# Fitting antibody loops to a bacteriocin immunity protein

How can antibody loops cover a surface where oily side chains sit among polar and charged ones? This largely helical site poses that problem: burying hydrocarbon is usually favorable, but a buried polar group needs a partner to replace its water. The target is a bacteriocin immunity protein from Lewinellaceae, possibly one domain of it, and the binder is an antibody Fv. All structures and binding changes here come from computation, with nothing measured in the lab.

Target sequence: MSINEILQAQFLEVVENQLRMDDPAETRLTLERLEQAGYSRQDSKKMISACVAVAIADTLSSNEPFDEARYIKNLNRLPDLPE

Starting design: VH: QVQLPESGPRLVKPSETLSLTCSVSGESIFSSGHLWTWIRQHPGKGLEWIGNIFGKGLTDYSPSLKTRLTISIDTSKNQFYLRLNSATAADTAVYYCARTTILFSFLTFEGLVKEVWGQGTTVTVSS VL: DIVMTQSPLSLPVTPGEPASISCRSSQSLLFFLGFNLLDWYLQKPGQSPQLLIYLASFRESGVPDRFSGSGSGTYFTLKISRVEAEDVGVYYCMQLLQDPPTFGQGTKVEIK

Modelled complex:
């Protein structure tokens, strides 16, 4: 398993944990919205995982705590790319 | 402190099997989230990735070595292994084992990458 | 295979001065927005390689802040703001986007 595959799996696992804990609830709401818009469950989770990747990259680069408001804003932008 | 000493025969004859052991001390090799890698460095040259093992058996091998290469793990001995069949002079190198750890916290969205290398062991393939 | 090309291959330095090493990949290393799968290593004389910078720009713990990485896509730079004598050795970039992971040829940094 490559580093690329490990990172991808870890980002998806974050999405799965958020859904399991319903925290933040916005992850579940976003998944439901994307599925209602016609995206598969798998593709919807992959799009959400891109928001996870951006949040992790921001935290690592800024040395600031997790910015939940920005994460939720990016979830609401899907299927447009996070910022 | 995690340490990864490499061991094995220093001289291997052509056509024989090159076999190396990486012994893990200071942590359990069974711990999740670790990638166990072999890398080599040919005399006077740069680094070449050989392959890795993730978990209990998910291996990934260099395409140029794949047909001759086996990487395995023994959690009871806290070791992982390199076997390279049909050795040639081109396999002469310093061999390193390494552990890469990638940890992400889903509560804080923090990540940590740490990597530990062994000291290296020189293997010469010669008549 | 992704080819990694370093420049310069030899870099004589004076302690206290800045140094810069570049690494170019034959194809983009961008994985997700903000992530480039490019690491930097230092191999000091007589030692095994050590990770300095992971994912193009993040320092591993314990690496002095005089080391910084930057770049995206196909062109990456490692900078040392003030070179110290202990910084001598061979620097390697490595891509981990595609198998097999591949290293640059190395840049030998030595005191003038």
């Amino acid at each position: 398993m490559s580093i690329n595959e490990i990172l991808q799996a870890q980002f998806l696992e974050v999405v799965e944990n958020q859904l399991r804990m319903d925290d933040p609830a916005e992850t579940r709401l976003t998944l439901e919205r994307l599925e209602q818009a016609g995206y598969s469950r798998q593709d919807s989770k992959k799009m959400i995982s891109a928001c996870v990747a951006v949040a992790i990259a921001d935290t690592l680069s800024s040395n600031e705590p997790f910015d939940e408001a920005r994460y939720i804003k990016n979830l609401n932008r899907l299927p447009d790319l996070p910022e | 402190q995690v340490q990864l000493p490499e061991s094995g025969p220093r001289l291997v004859k052509p056509s024989e099997t090159l076999s190396l052991t990486c012994s893990v001390s200071g942590e359990s090799i069974f711990s999740s989230g670790h990638l166990w890698t072999w890398i080599r460095q040919h005399p006077g040259k740069g680094l070449e990735w050989i392959g890795n093992i993730f978990g209990k058996g998910l291996t990934d091998y260099s395409p140029s070595l794949k047909t001759r290469l086996t990487i395995s793990i023994d959690t009871s001995k806290n070791q992982f292994y390199l076997r390279l069949n049909s050795a040639t002079a081109a396999d002469t190198a310093v061999y390193y084992c390494a552990r890469t750890t990638i940890l992400f916290s889903f509560l804080t969205f923090e990540g940590l990458v740490k990597e530990v290398w062994g000291q290296g062991t020189t293997v010469t393939v010669s008549s | 295979d992704i080819v990694m090309t370093q420049s310069p291959l030899s870099l004589p330095v004076t302690p206290g001065e800045p140094a810069s090493i570049s690494c170019r990949s034959s194809q983009s290393l961008l994985f997700f927005l903000g992530f480039n799968l490019l690491d930097w290593y230092l191999q000091k004389p007589g030692q095994s390689p050590q990770l300095l910078i992971y994912l193009a720009s993040f320092r591993e713990s314990g690496v002095p802040d005089r080391f910084s990485g930057s770049g995206s896509g196909t062109y990456f730079t490692l900078k040392i703001s003030r070179v110290e004598a202990e910084d001598v050795g061979v620097y390697y970039c490595m891509q981990l986007l595609q198998d097999p992971p591949t290293f640059g040829q190395g840049t030998k940094v030595e005191i003038k």

H: and L: mark the binder's heavy and light chains, and unprefixed residues belong to the target. Numbering runs sequentially along each chain rather than following an antibody scheme. Each step mutates the current lead, initially the starting design, and is compared with it.

## 1. L:L37K

In CDR-L1, L:L37 rests against N4. What happens when it becomes lysine?

Prediction: Affinity falls, and the mutation is dropped. The complex has no reliable modelled arrangement, so new contacts cannot be read. Leucine may suit this spot better than a longer, more polar side chain.

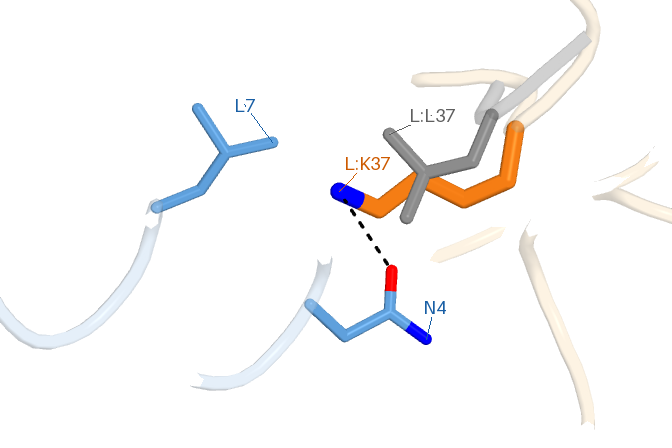
L:L37K beside N4 and L7, with the old side chain gray, the new one orange and target residues blue. Only one of the repeated predictions is pictured each time, with dashes for its possible hydrogen bonds; the text counts only contacts that most of the models share.

## 2. L:Y54M

The framework residue L:Y54 only grazes L60. Does methionine make a difference?

Prediction: Binding is essentially unchanged, and the tyrosine stays. Methionine makes no consistent target contact, suggesting that the original touch contributes little.

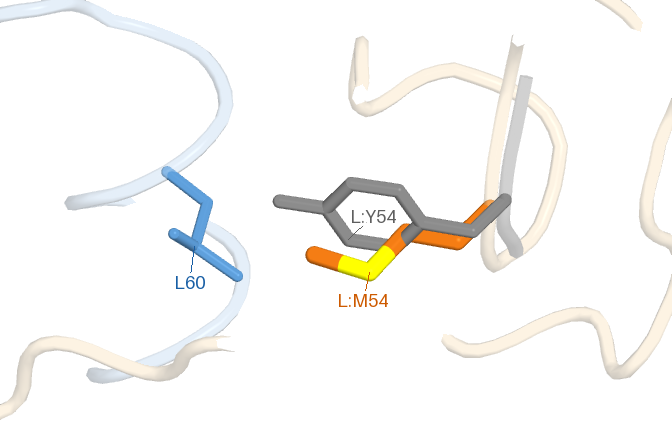
L:Y54M near L60.

## 3. L:G34R

L:G34 in CDR-L1 has no side chain and just brushes A57. How does arginine fare here?

Prediction: Affinity rises sharply, and this becomes the current lead. Arginine lies along V54 and A57, forms a salt bridge with D58 and hydrogen-bonds to the backbone of E83. Its hydrocarbon stem suits the nonpolar patch while its charged tip finds partners, which apparently outweighs the nearby positive charge of R70.

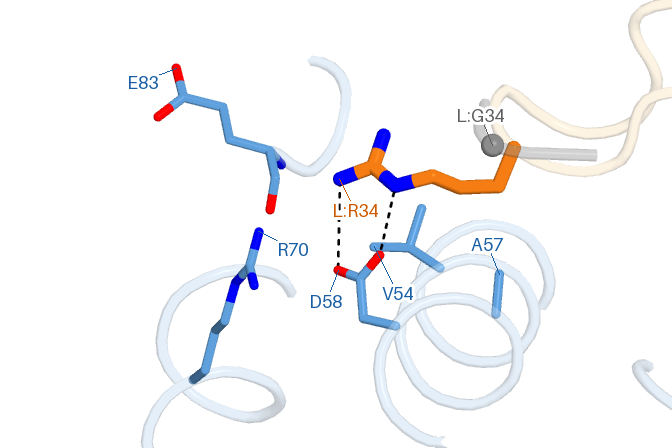
L:G34R among V54, A57, D58, R70 and E83.

## 4. H:F109M

H:F109 in CDR-H3 sits against V14, V52, I56 and F66. What does swapping its ring for methionine do?

Prediction: The two designs come out about level, so phenylalanine stays. Methionine keeps those neighbors and adds A55 and Y71. Elsewhere, M1 gains a backbone hydrogen bond with H:T59 but loses contact with H:F54. This hydrophobic patch seems to accept either side chain.

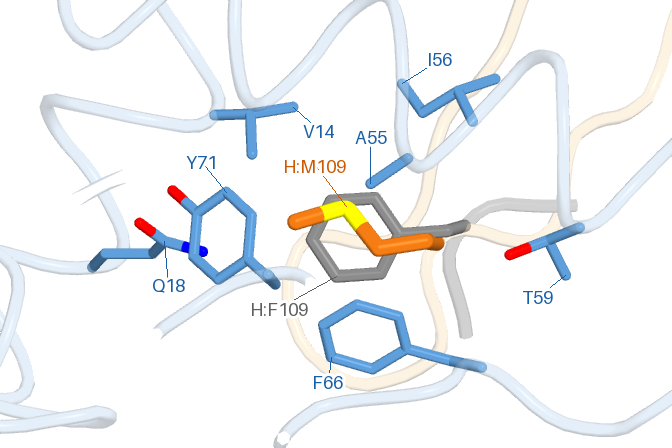
H:F109M with V14, Q18, A55, I56, T59, F66 and Y71.

## 5. H:D60I/H:T108D/L:L33P

H:D60 in CDR-H2 skims M1 and S2, H:T108 in CDR-H3 skims T59 and F66, and L:L33 in CDR-L1 nestles against V54, L81 and P82. What follows from changing all three?

Prediction: The variant is expected to bind more weakly and is set aside. Isoleucine settles onto M1 and S2, and aspartate remains peripheral. Proline keeps V54 but loses L81 and P82. That shorter reach is a plausible cost, although no mutation is tested alone.

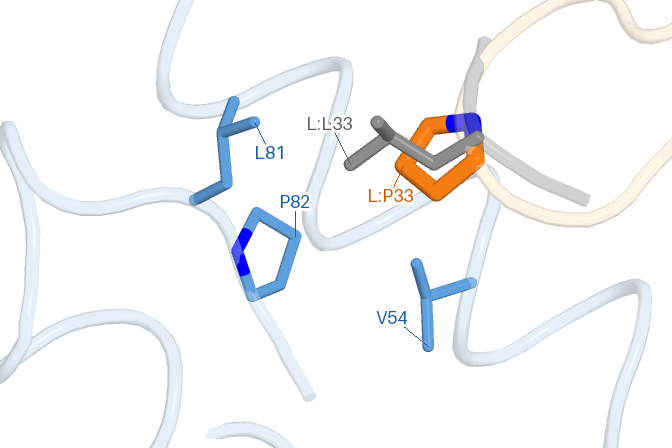
L:L33P beside V54, L81 and P82.

## 6. H:I102N/L:L33F/L:F35Y

H:I102 in CDR-H3 covers I3 and I6. In CDR-L1, L:L33 meets V54, L81 and P82, while L:F35 meets F11, A53 and A57. How does this combination compare?

Prediction: Affinity drops steeply, and none of the mutations is kept. With no trustworthy placement of the binder, contacts cannot explain the result. Asparagine may be too polar for the two target isoleucines, or phenylalanine too bulky at L:33, but the effects cannot be separated.

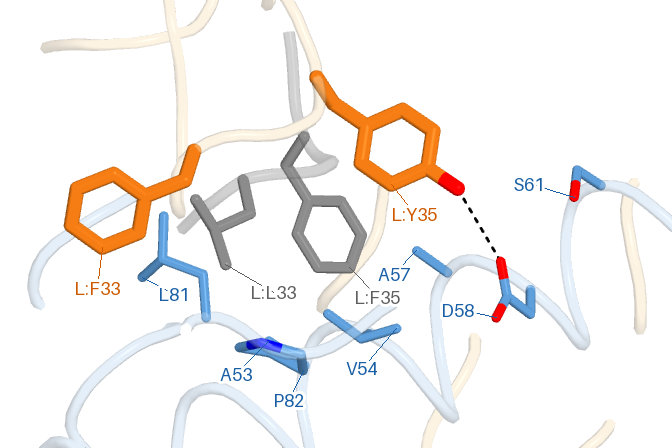
L:F35Y and L:L33F with A53, V54, A57, D58, S61, L81 and P82.

## 7. H:F104T/L:L37Y/L:D99G

H:F104 in CDR-H3 lies against L7, Q10 and I56, L:L37 touches N4, and L:D99 in CDR-L3 brushes S2. Where do these three mutations leave binding?

Prediction: Together they are expected to hurt, so the current lead stands. Threonine retains only Q10, tyrosine hydrogen-bonds to N4 and reaches L7, and glycine has no lasting contact. H:F109 also loses F66, and L:F31 loses L7. Reduced hydrophobic coverage may outweigh the new hydrogen bond, but no single mutation can be blamed.

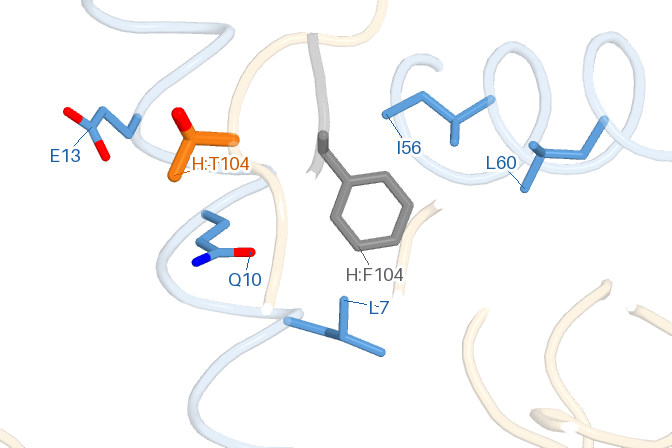
H:F104T with L7, Q10, E13, I56 and L60.

## 8. H:F106L/L:F31H/L:F32L

H:F106 in CDR-H3 touches V14. In CDR-L1, L:F31 covers N4, L7 and Q8, and L:F32 covers Q8, F11, A50 and A53. What comes of replacing all three phenylalanines?

Prediction: Affinity hardly moves, and the mutations are not adopted. H:L106 shifts to I56 and F66, L:H31 keeps only N4, and L:L32 keeps F11 and A53. The backbone of H:F104 gains a hydrogen bond to Q10. Gains and losses may roughly cancel.

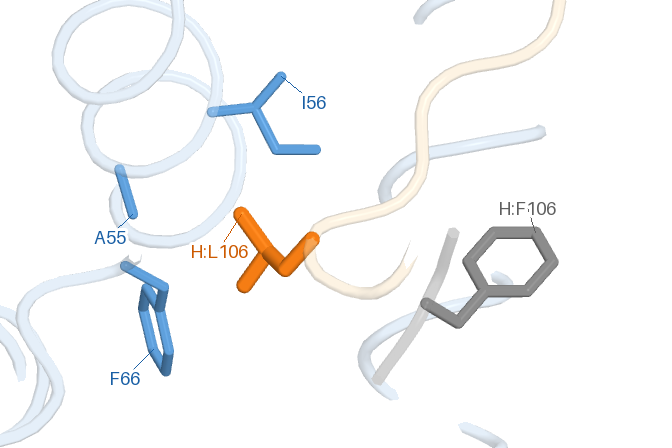
H:F106L near A55, I56 and F66, with the old binder laid onto the new pose.

## 9. L:F31W/L:F35Y/L:L96T

L:F31 contacts N4, L7 and Q8, L:F35 contacts F11, A53 and A57, and L:L96 in CDR-L3 leans on I3. What is the effect of tryptophan, tyrosine and threonine in their places?

Prediction: This design comes out ahead and becomes the current lead. Tryptophan extends its coverage to F11. Tyrosine keeps the old ring's neighbors and hydrogen-bonds to the backbone of A53 and A57. Threonine only brushes I3 and N4, and H:L35 loses I3.

The broader ring and the satisfied hydroxyl probably help, though credit belongs to the set. L:F35Y also appears in step 6, where its companions may account for the loss.

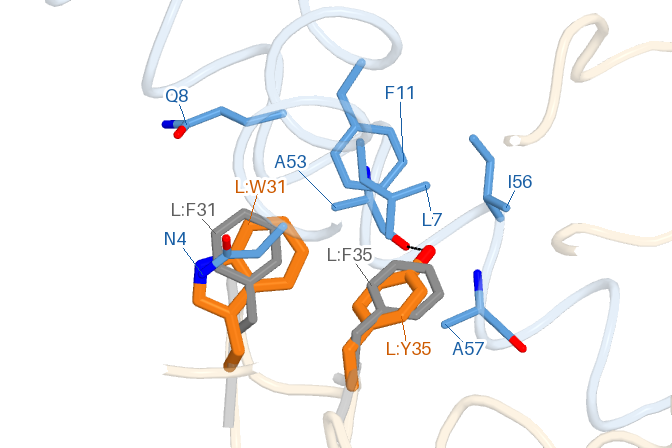
L:F35Y and L:F31W with N4, L7, Q8, F11, A53, I56 and A57.

## 10. L:F58Q

L:F58 in CDR-L2 rests on L60. How does glutamine compare?

Prediction: The mutation is expected to impair binding, so phenylalanine stays. Glutamine makes only glancing contact with L60. A polar amide is probably a poorer cover for leucine than a nonpolar ring.

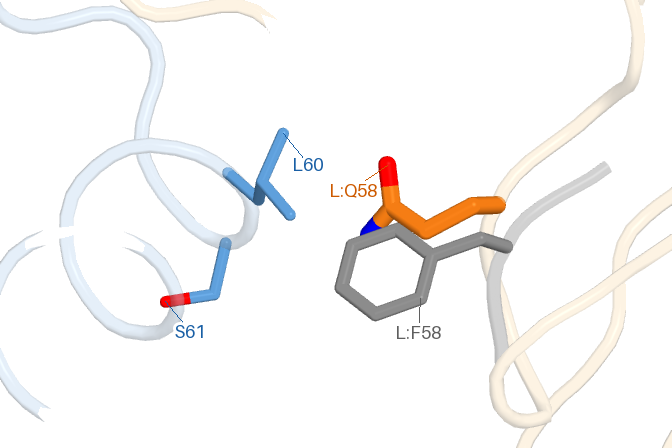
L:F58Q beside L60 and S61.

## 11. H:L58I

H:L58 in CDR-H2 lightly touches M1. Does moving the side chain's branch point matter?

Prediction: There is no appreciable change in affinity, and leucine remains. Isoleucine sits more fully against M1, but extra contact at the target's possibly mobile terminus seems to be worth little.

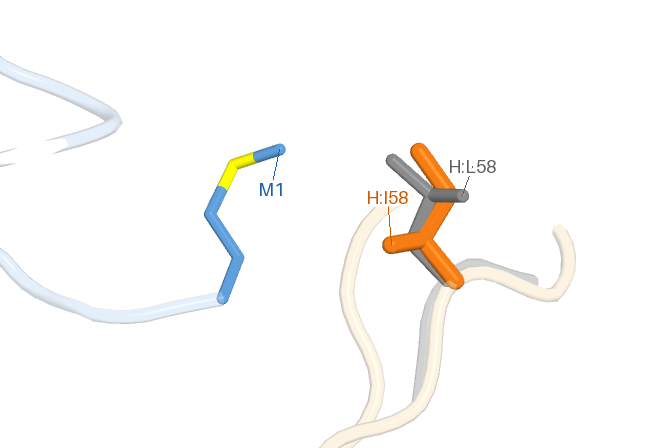
H:L58I beside M1.

## 12. H:F109M/H:G111L/L:F32M

In the current lead, H:F109 contacts F66, its CDR-H3 neighbor H:G111 has no regular target partner, and L:F32 meets Q8, F11 and A53. What do two methionines and a leucine do?

Prediction: The variant is expected to bind more tightly and takes over as the current lead. H:M109 reaches V14, V52, I56 and F66, H:L111 meets L7 and I56, and L:M32 trades Q8 for A50. H:F106 also gains E13, and L:F58 gains S61.

Leucine plausibly fills hydrophobic space that glycine leaves open. H:F109M alone is neutral in step 4, but in a different background, so its share here is unknown.

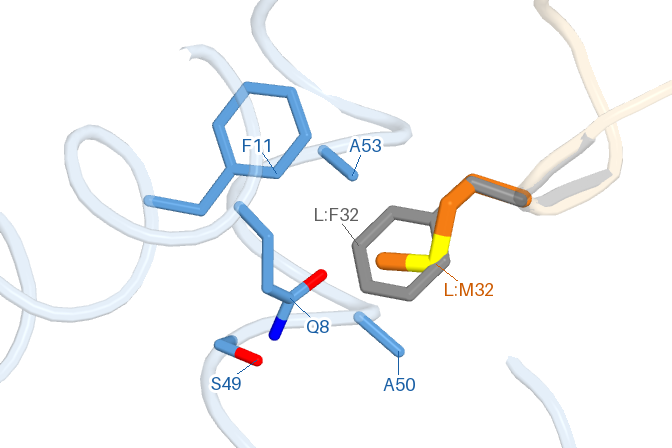
L:F32M with Q8, F11, S49, A50 and A53.

## 13. H:F104P/H:L111F/L:L55E

H:F104 now contacts V14 and I56, H:L111 contacts L7 and I56, and L:L55 in CDR-L2 grazes L60. How are proline, phenylalanine and glutamate received?

Prediction: The design falls far behind and is discarded. Its binding geometry is too uncertain to reveal a cause. Proline could distort CDR-H3, phenylalanine could crowd I56, or glutamate could put an unpaired charge beside L60.

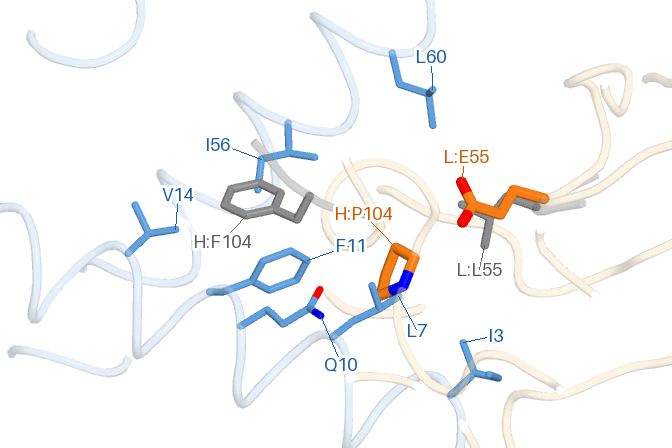
H:F104P and L:L55E with I3, L7, Q10, F11, V14, I56 and L60, the variant laid onto the earlier design's pose.

## 14. H:F54Y

H:F54 in CDR-H2 lies against M1 and I6. What does adding a hydroxyl do?

Prediction: Affinity holds about steady, and the current lead is retained. Tyrosine covers the same residues without a new hydrogen bond to the target, so the shared ring probably does the work.

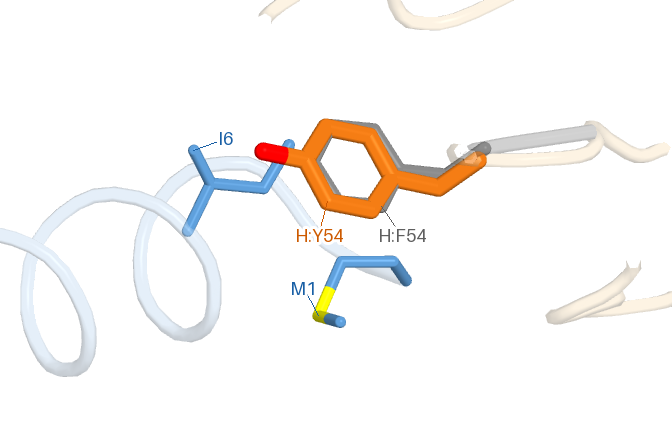
H:F54Y beside M1 and I6.

## 15. H:F104T

H:F104 still rests against V14 and I56. What happens when threonine replaces it as the only mutation?

Prediction: Affinity rises, and the mutation is kept. Threonine sits against Q10 and hydrogen-bonds to it. H:I102 also gains contact with Q10, including a backbone hydrogen bond, while H:L111 reaches L60 and H:F106 loses E13.

A small polar side chain appears to let the loop settle around Q10. The same mutation belongs to the unfavorable set in step 7, but there it has two companions, and H:L111 is not yet present to cover I56. Either difference could matter.

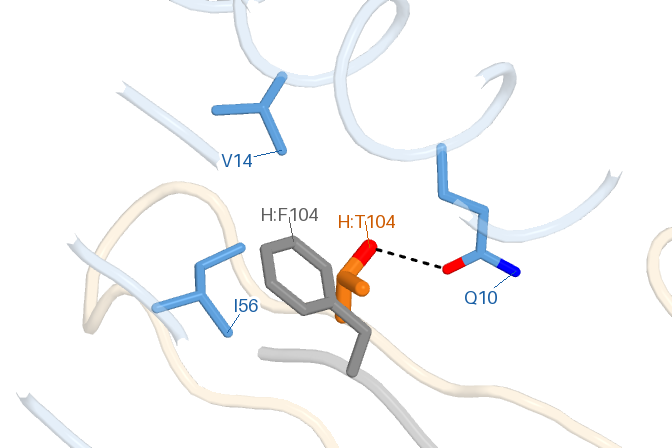
H:F104T with Q10, V14 and I56.

## Which design comes out best?

The design from step 15 is best overall, with a confidently modelled interface and predicted binding far stronger than at the start. It carries H:F104T/H:F109M/H:G111L and L:F31W/L:F32M/L:G34R/L:F35Y/L:L96T.

Final design: VH: QVQLPESGPRLVKPSETLSLTCSVSGESIFSSGHLWTWIRQHPGKGLEWIGNIFGKGLTDYSPSLKTRLTISIDTSKNQFYLRLNSATAADTAVYYCARTTILTSFLTMELLVKEVWGQGTTVTVSS VL: DIVMTQSPLSLPVTPGEPASISCRSSQSLLWMLRYNLLDWYLQKPGQSPQLLIYLASFRESGVPDRFSGSGSGTYFTLKISRVEAEDVGVYYCMQTLQDPPTFGQGTKVEIK

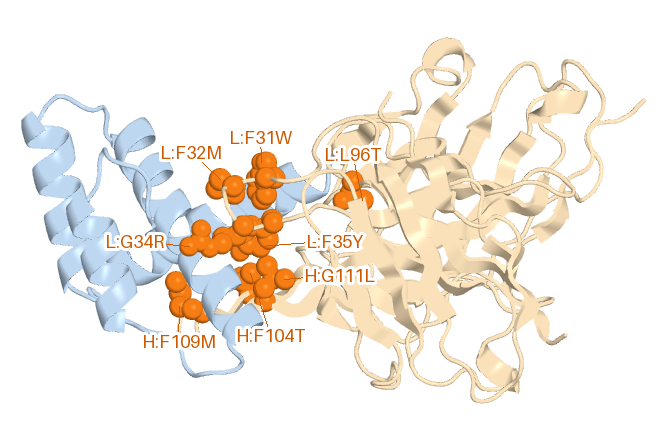
The whole final complex, with the target pale blue, the binder pale orange and side chains that differ from the start as orange spheres.

## What does this target want from a binder?

The predictions favor broad hydrophobic coverage from CDR-H3 and CDR-L1. In CDR-H3, that means H:I102 against I3, I6 and L7, methionine or phenylalanine at H:109 near V52 and F66, and H:L111 on I56. In CDR-L1, L:W31, L:M32 and L:Y35 surround F11, while L:L33 covers V54 and P82. Outside these loops, a ring at L:58 suits L60.

They also favor polar groups with definite partners. Arginine at L:34, paired with D58 and the E83 backbone, gives the largest predicted gain from a single mutation. Tyrosine at L:35 can bond to the backbone of A53 and A57, and threonine at H:104 suits Q10, at least in the final background.

The predictions argue against lysine at L:37 and glutamine at L:58. Asparagine at H:102, proline at H:104 or L:33, and glutamate at L:55 are suspect too, though each appears only in combination. Conservative swaps around M1 offer little.